The target was an STY0301 family protein from Paraburkholderia.

Target sequence: MVKSNLFAVAVIASLGAALTNQACATELTCLPSISVNESLSQPISQEWTPQVDTSPRFLQGITFFDDDPKKNASIVPTSDTALTGHDRIARWRFRSSGIPVWLGCRYEGTGIVLTRQLPASYKECQLVYGPDGVVKKISCD

Starting nanobody, numbered sequentially along the chain: QVQLVESGGGLVQVGGSLRLSCVVSGSVSGPYSMGWYRQAPGKRREMVADISSSGIAIYAGSVKGRFTISRDNAKKTSYLQMNNVKPEDTGVYYCRLSAAVDYWGQGTQVTVSS

Modelled complex:
Amino acid sequence: MVKSNLFAVAVIASLGAALTNQACATELTCLPSISVNESLSQPISQEWTPQVDTSPRFLQGITFFDDDPKKNASIVPTSDTALTGHDRIARWRFRSSGIPVWLGCRYEGTGIVLTRQLPASYKECQLVYGPDGVVKKISCD
Amino acid sequence: QVQLVESGGGLVQVGGSLRLSCVVSGSVSGPYSMGWYRQAPGKRREMVADISSSGIAIYAGSVKGRFTISRDNAKKTSYLQMNNVKPEDTGVYYCRLSAAVDYWGQGTQVTVSS
Repeated sequence: MVKSNLFAVAVIASLGAALTNQACATELTCLPSISVNESLSQPISQEWTPQVDTSPRFLQGITFFDDDPKKNASIVPTSDTALTGHDRIARWRFRSSGIPVWLGCRYEGTGIVLTRQLPASYKECQLVYGPDGVVKKISCD
Repeated sequence: QVQLVESGGGLVQVGGSLRLSCVVSGSVSGPYSMGWYRQAPGKRREMVADISSSGIAIYAGSVKGRFTISRDNAKKTSYLQMNNVKPEDTGVYYCRLSAAVDYWGQGTQVTVSS
């Protein structure tokens, strides 16, 4: 008759686990900066000495590619609107075409783009970015 | 909302010249580059030229010396001057603006005829 306490403890533990992983939008992260090594592809005359800027290359922005990034077919945002506090939000809604979508992270002062394929389950993504163009948050669901 | 509108496409004879324009409407947060890309049927979209926010231009090898990209920041406009055009320059030319977000125009057809 007073054995109900064992059931309450088990229910509490199960409820705690269920609250931690309920699916909502998944945050994605670009590296905030990258390091790049540069060199000449050809020798130059001895009168010149190359100097290479090794400063980090900071995240400039993002691109969503429609299929392989080598095709260079980016997806235009469905909307790009103001938020309160001077931030902006851009949104992409992807078509269910069976063609994979890729995220590309772009960096200042380099042509390197870091790309990764997105899961086919992602139907839309959004970017929050500041008035100075700084990427703040990327999320997909 | 940021929009890009290309103009100046059309028919041009081999060896001729054509100037494309791209006007940006709306507010763009932060510095941005502008570029021109092209796509022929059955081919991938390829970079033609790009000009940074500070005015540094780069070109595809196939157009270097024949095409010139420029920008007028006060008018929020980029230009592609196409000289000595060749049949392989035929395609749809897209304006690109790259900042936190990429934007593309709808494209303008360029057809090089003999």

All structures and effects described here were predicted by computation, and none was measured experimentally.

The first candidate, A100P with Y103F, likely made a far looser binder than the starting design. In CDR3, Ala100 had paired backbone to backbone with the target's Ile62, and Tyr103 had hydrogen-bonded to its Asp80. No reliable complex emerged. Proline lacks a backbone NH and phenylalanine a hydroxyl, so either swap could have cost a bond.

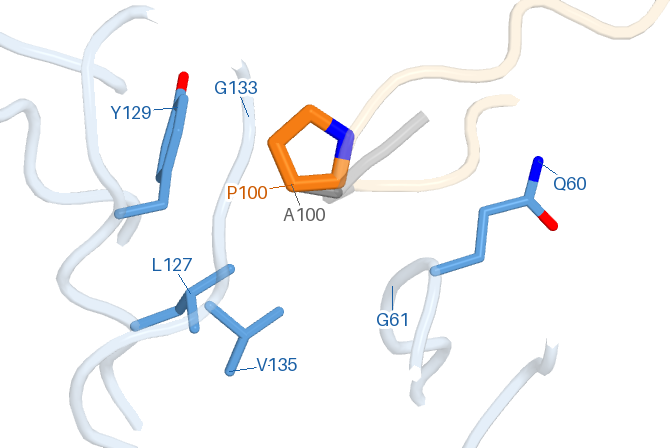
A100P beside target Gln60, Gly61 and Tyr129, with the old side chain gray, the new one orange and target residues blue. The close-ups each come from a single predicted structure, whose polar contacts are dashed; only those that persist from model to model count as bonds in the text.

With A99G, binding was expected to increase, and this candidate became the working design. Both alanine and glycine at this CDR3 position bonded through the backbone to the target's Arg106, so the contacts did not explain the gain. Glycine may have allowed a more favorable loop conformation.

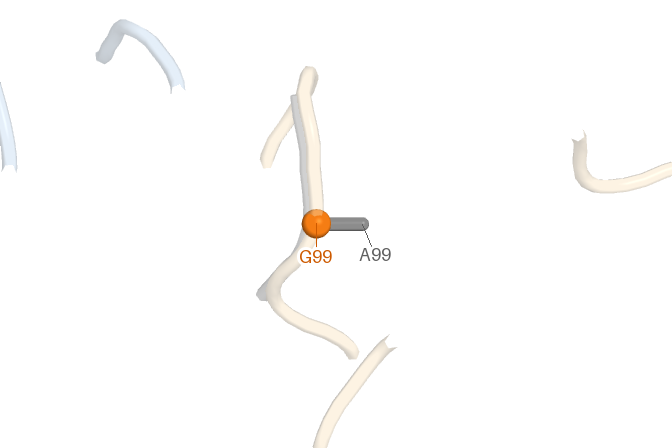
A99G, with no target residue near enough to be drawn.

The complex bearing V28I, S29G and D102E was likely tighter than that of the working design, and all three swaps were kept. The longer Glu102 preserved aspartate's hydrogen bond to target Thr63 and salt bridge to target Arg106. In CDR1, Ile28 grazed the target's Arg88, while Gly29 gave up most of serine's packing. The binder's Ser27 gained hydrogen bonds to Arg88, and its Pro31 settled against target Asp132. No single swap could be credited.

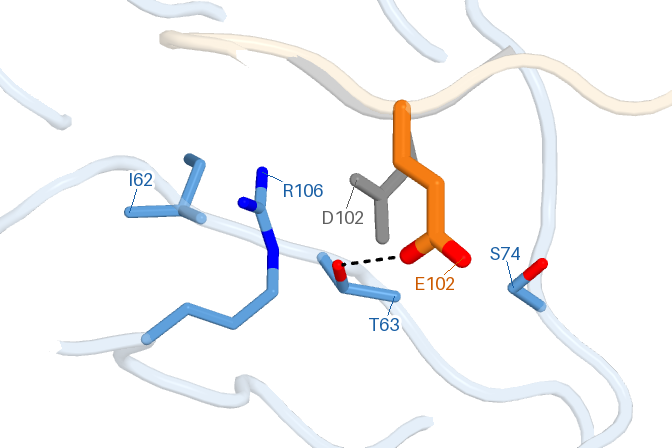
D102E with target Ile62, Thr63, Ser74 and Arg106.

With A100D and E102Y, engagement with the target likely faded sharply, and no dependable binding mode was found. Aspartate put a charge where alanine had packed against target Tyr129 and Gly133, while tyrosine removed the charge that paired with target Arg106. Either could have been responsible.

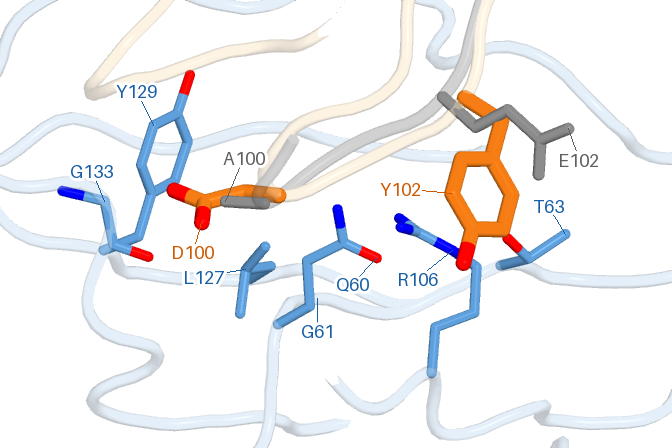
A100D and E102Y, laid onto the earlier design's pose, near target Thr63, Arg106 and Tyr129.

S98Q weakened predicted affinity. Serine at this CDR3 position had hydrogen-bonded to the target's Arg106. Glutamine kept that bond, packed against the arginine and reached target Thr63, but the binder's Gly99 lost its backbone bond to Arg106. The longer side chain may have disturbed the loop's fit.

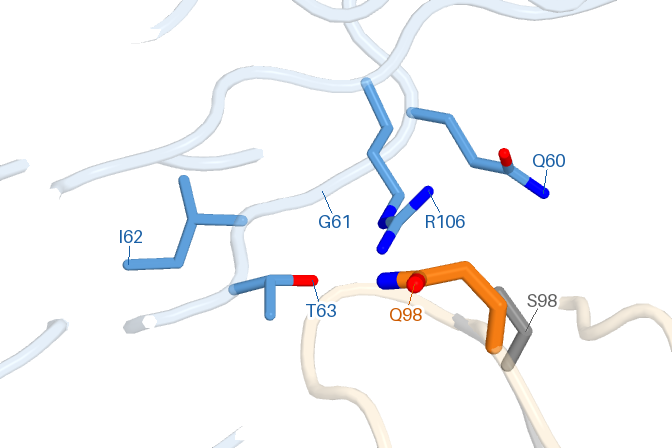
S98Q with target Gln60, Thr63 and Arg106.

S27G likely made the binder neither tighter nor looser, and the working design kept its serine. Glycine lost the side-chain hydrogen bond to target Arg88 but retained the backbone one, while the binder's Gln1 gained a bond to the backbone of target Thr78. The hydroxyl therefore appeared dispensable.

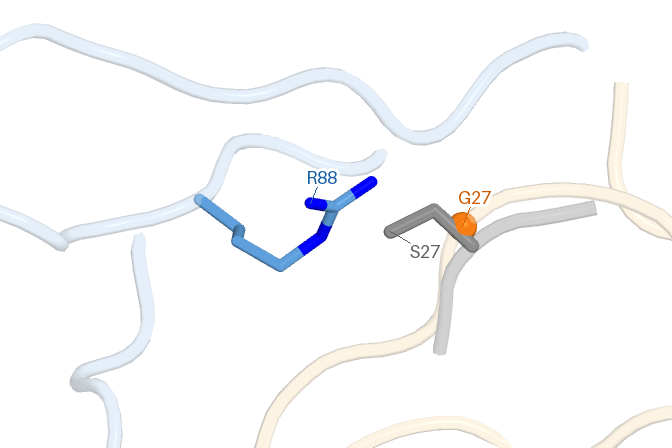
S27G beside target Arg88.

Once I28F and V101A were introduced, binding was expected to increase, and both were carried forward. Isoleucine had only grazed target Arg88, whereas Phe28 also brushed Asp80 and Tyr129. In CDR3, Ala101 kept valine's packing on target Trp92 but released Pro77, and the binder's Gly29 gained a backbone bond to Tyr129. The smaller residue may have let the loops sit better, although the swaps were not separated.

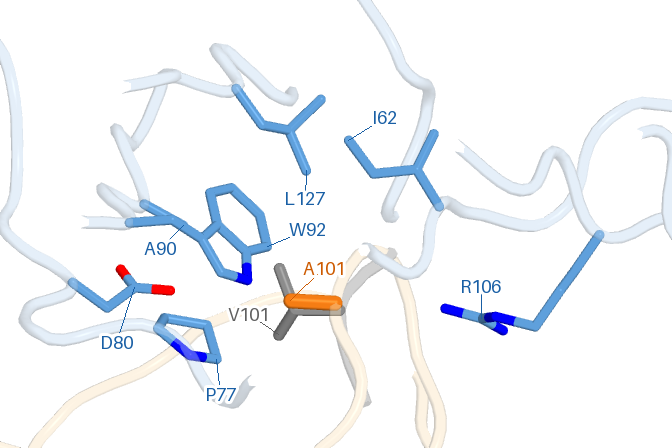
V101A among target Pro77, Ala90, Trp92 and Leu127.

The complex bearing G29N, G30F and A101Y was likely looser than that of the working design. Asn29 kept the backbone bond to target Tyr129, and Phe30 packed on that ring, which glycine had only skimmed. Tyr101 extended from target Trp92 to Pro77, Ala90 and Leu127 and bonded to Asp80. However, the binder's Ala100 lost a backbone bond to target Arg106, its Glu102 lost the salt bridge, and its framework Trp104 lost a bond to target Ser74. The added bulk seemed to displace these polar contacts.

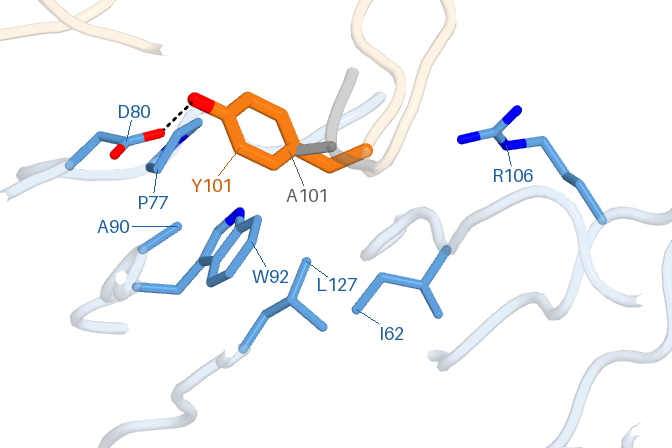
A101Y among target Pro77, Asp80, Ala90, Trp92 and Leu127.

The G99W candidate's engagement likely faded markedly. Tryptophan retained the backbone bond to target Arg106 and added packing on target Tyr129. Yet the binder lost its Glu102 salt bridge, the Gly29 bond to Tyr129 and the Ser27 side-chain bond to target Arg88, suggesting that the ring had shifted both loops.

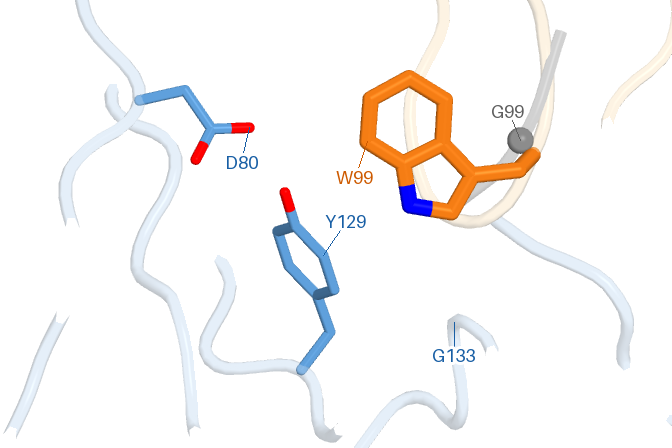
G99W near target Asp80, Tyr129 and Gly133.

G99D greatly weakened predicted affinity. Aspartate kept glycine's backbone bond, formed a salt bridge with target Arg88, and both bonded to and packed on target Tyr129. Even so, the binder lost the same contacts as with tryptophan. That such different residues did similar damage implied a lack of room, or a need for glycine's flexibility.

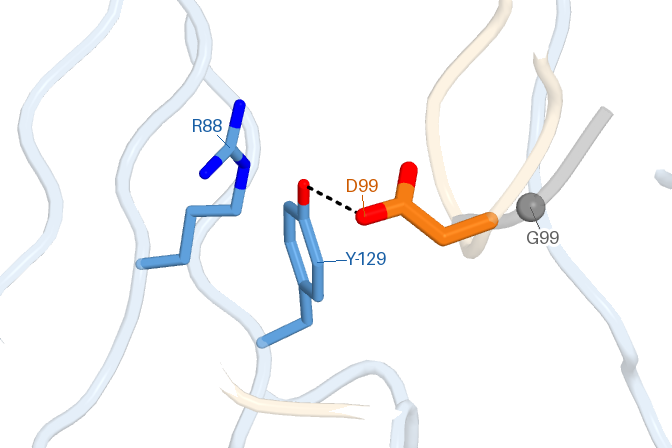
G99D with target Arg88 and Tyr129.

S27N, P31V and A100V together likely made a looser binder than the working design. Asn27 held target Arg88 only through the backbone, and Val31 had little of proline's contact with target Asp132. Val100 still paired with target Ile62 and extended its packing to Leu127 and Gly133, but both its backbone bond and the Glu102 salt bridge to target Arg106 disappeared. The branched side chain may have crowded the strand pairing, though it was not tried alone.

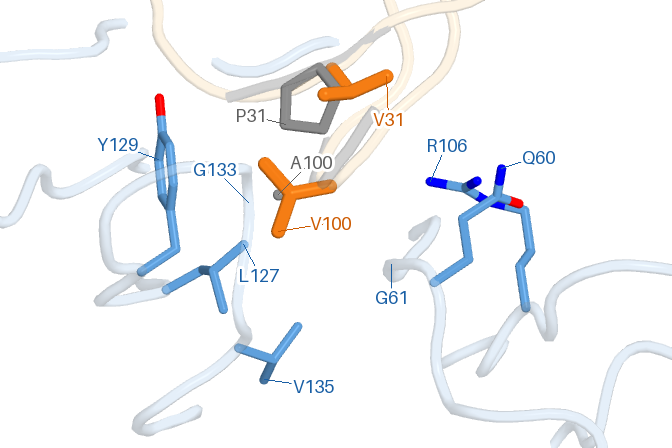
A100V and P31V, with target Arg106, Leu127, Tyr129 and Gly133 among the residues drawn.

With G99Y and E102F, binding was expected to decrease steeply, and the binder could not be placed with confidence. Tyrosine brought bulk to a position that had favored glycine, while phenylalanine could reproduce neither glutamate's hydrogen bond to target Thr63 nor its salt bridge to Arg106.

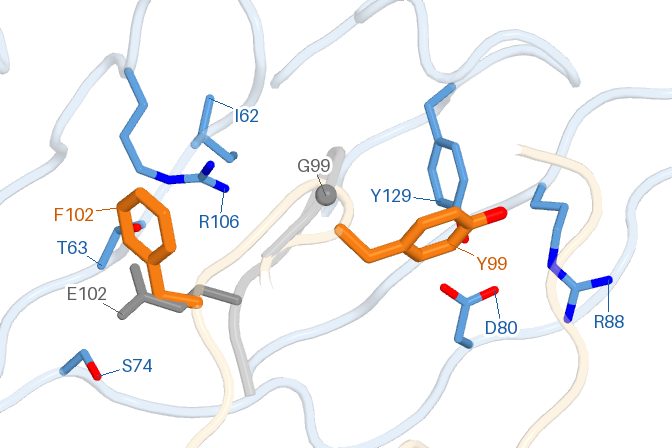
G99Y and E102F, laid onto the earlier design's pose, near target Thr63, Arg88, Arg106 and Tyr129.

The complex bearing P31Y and A101W was likely far looser than that of the working design. Tyr31 lost proline's packing on target Asp132 and only skimmed Pro131. Trp101 spread beyond target Trp92 to Pro77, Leu127 and Tyr129 and bonded to Asp80. As in the candidate carrying Tyr101, the binder's Ala100 and Trp104 lost their bonds to target Arg106 and Ser74, hinting that a large ring pushed CDR3 out of place.

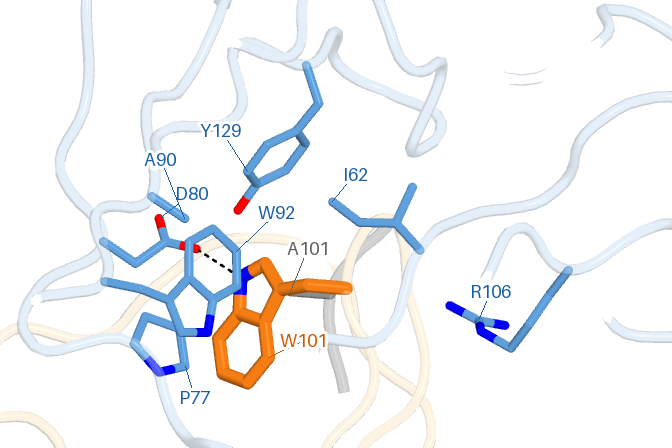
A101W among target Pro77, Asp80, Trp92 and Tyr129.

With G29F, G99L and Y103L, engagement likely fell away severely, leaving no trustworthy pose. Both glycines had bonded through their backbones, to target Tyr129 and Arg106 respectively, and Tyr103 had rested on target Pro77. Earlier results made Leu99 a plausible cause, without clearing the other swaps.

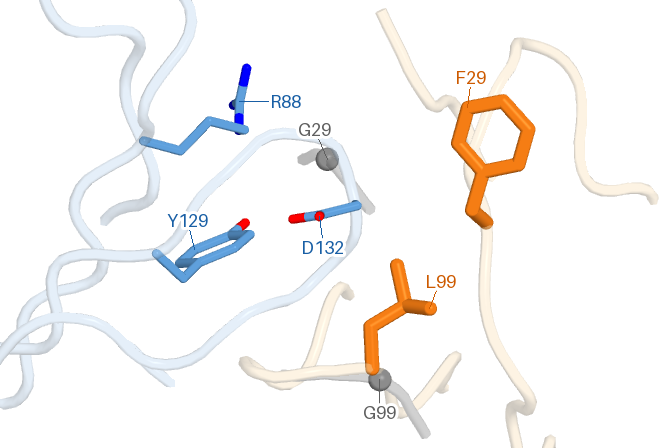
G99L and G29F near target Arg88, Tyr129 and Asp132.

G29D with P31E weakened predicted affinity. Asp29 packed on target Arg88 and Pro131 but lost the backbone bond to Tyr129. Glu31 made only faint contact with target Asp132, whose like charge may have repelled it. The binder's Gly30 gained a backbone bond to Pro131, while its Ala100 lost the one to target Arg106.

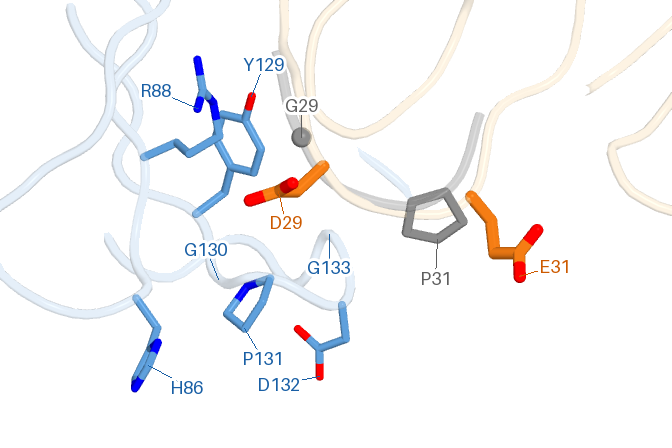
G29D and P31E near target Arg88, Tyr129, Pro131 and Asp132.

F28I with G99A, which restored two earlier residues, likely made a looser binder. Ile28 lost phenylalanine's light contacts with the target. Ala99 kept the backbone bond to target Arg106, but the Gly29 bond to target Tyr129 and the Ser27 side-chain bond to target Arg88 vanished. This agreed with the earlier preference for Gly99, although Ile28 may have contributed.

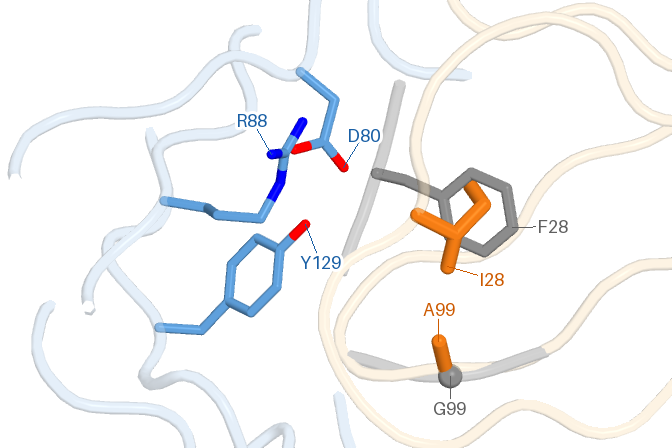
G99A and F28I near target Asp80, Arg88 and Tyr129.

Once G99R and A101P were introduced, binding was expected to decrease greatly. Arg99 packed on target Tyr129 but brought its positive charge close to target Arg88. Pro101 broadened alanine's packing on target Trp92 to Ala90, Leu127 and Tyr129. The binder lost the same contacts as with Trp99 and Asp99, including the Glu102 salt bridge, which suggested that charge repulsion was not the whole explanation.

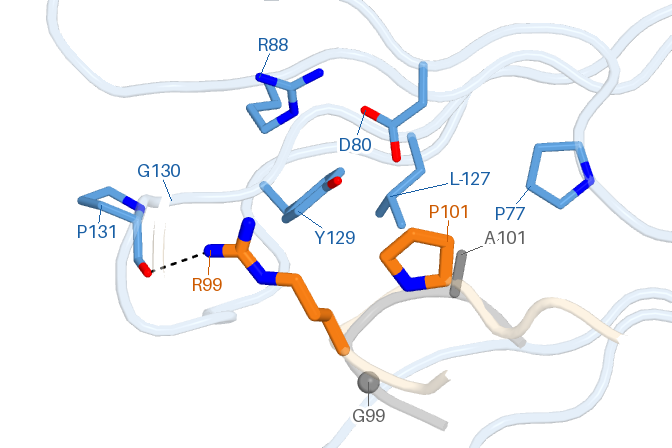
G99R and A101P near target Pro77, Arg88, Leu127 and Tyr129.

The best design overall was the candidate that introduced I28F and V101A. It differed from the start by V28F, S29G, A99G, V101A and D102E, had a confidently modelled interface, and was predicted to bind far better.

Final sequence: QVQLVESGGGLVQVGGSLRLSCVVSGSFGGPYSMGWYRQAPGKRREMVADISSSGIAIYAGSVKGRFTISRDNAKKTSYLQMNNVKPEDTGVYYCRLSGAAEYWGQGTQVTVSS

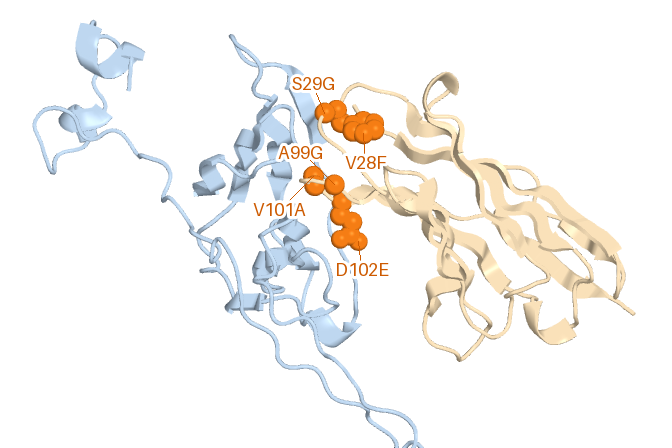
The whole final complex, with the target pale blue, the binder pale orange and side chains that differ from the start as orange spheres.

For this target, the predictions favored a compact CDR3 that bound largely through its backbone. Glycine at binder position 99 and alanine at 100 bonded to target Arg106, with Ala100 also pairing with target Ile62. A small Ser98 and an acidic residue at 102 added side-chain bonds to Arg106, the latter also reaching target Thr63. Alanine at 101 sufficed against target Trp92, while the aromatic Tyr103 and Trp104 met target Pro77 and Ser74. In CDR1, the favored arrangement had phenylalanine at 28, the backbones of residues 27 and 29 bonded to target Arg88 and Tyr129, and Pro31 against target Asp132.

The predictions most clearly disfavored any side chain at binder position 99, and also glutamine at 98. On the less certain evidence of combined swaps, they disfavored replacing Ala100 or Pro31, placing large rings at 101 and removing the charge at 102. Extra side-chain contacts repeatedly accompanied weaker predicted binding when they came at the expense of backbone bonds or the salt bridge to the target's Arg106.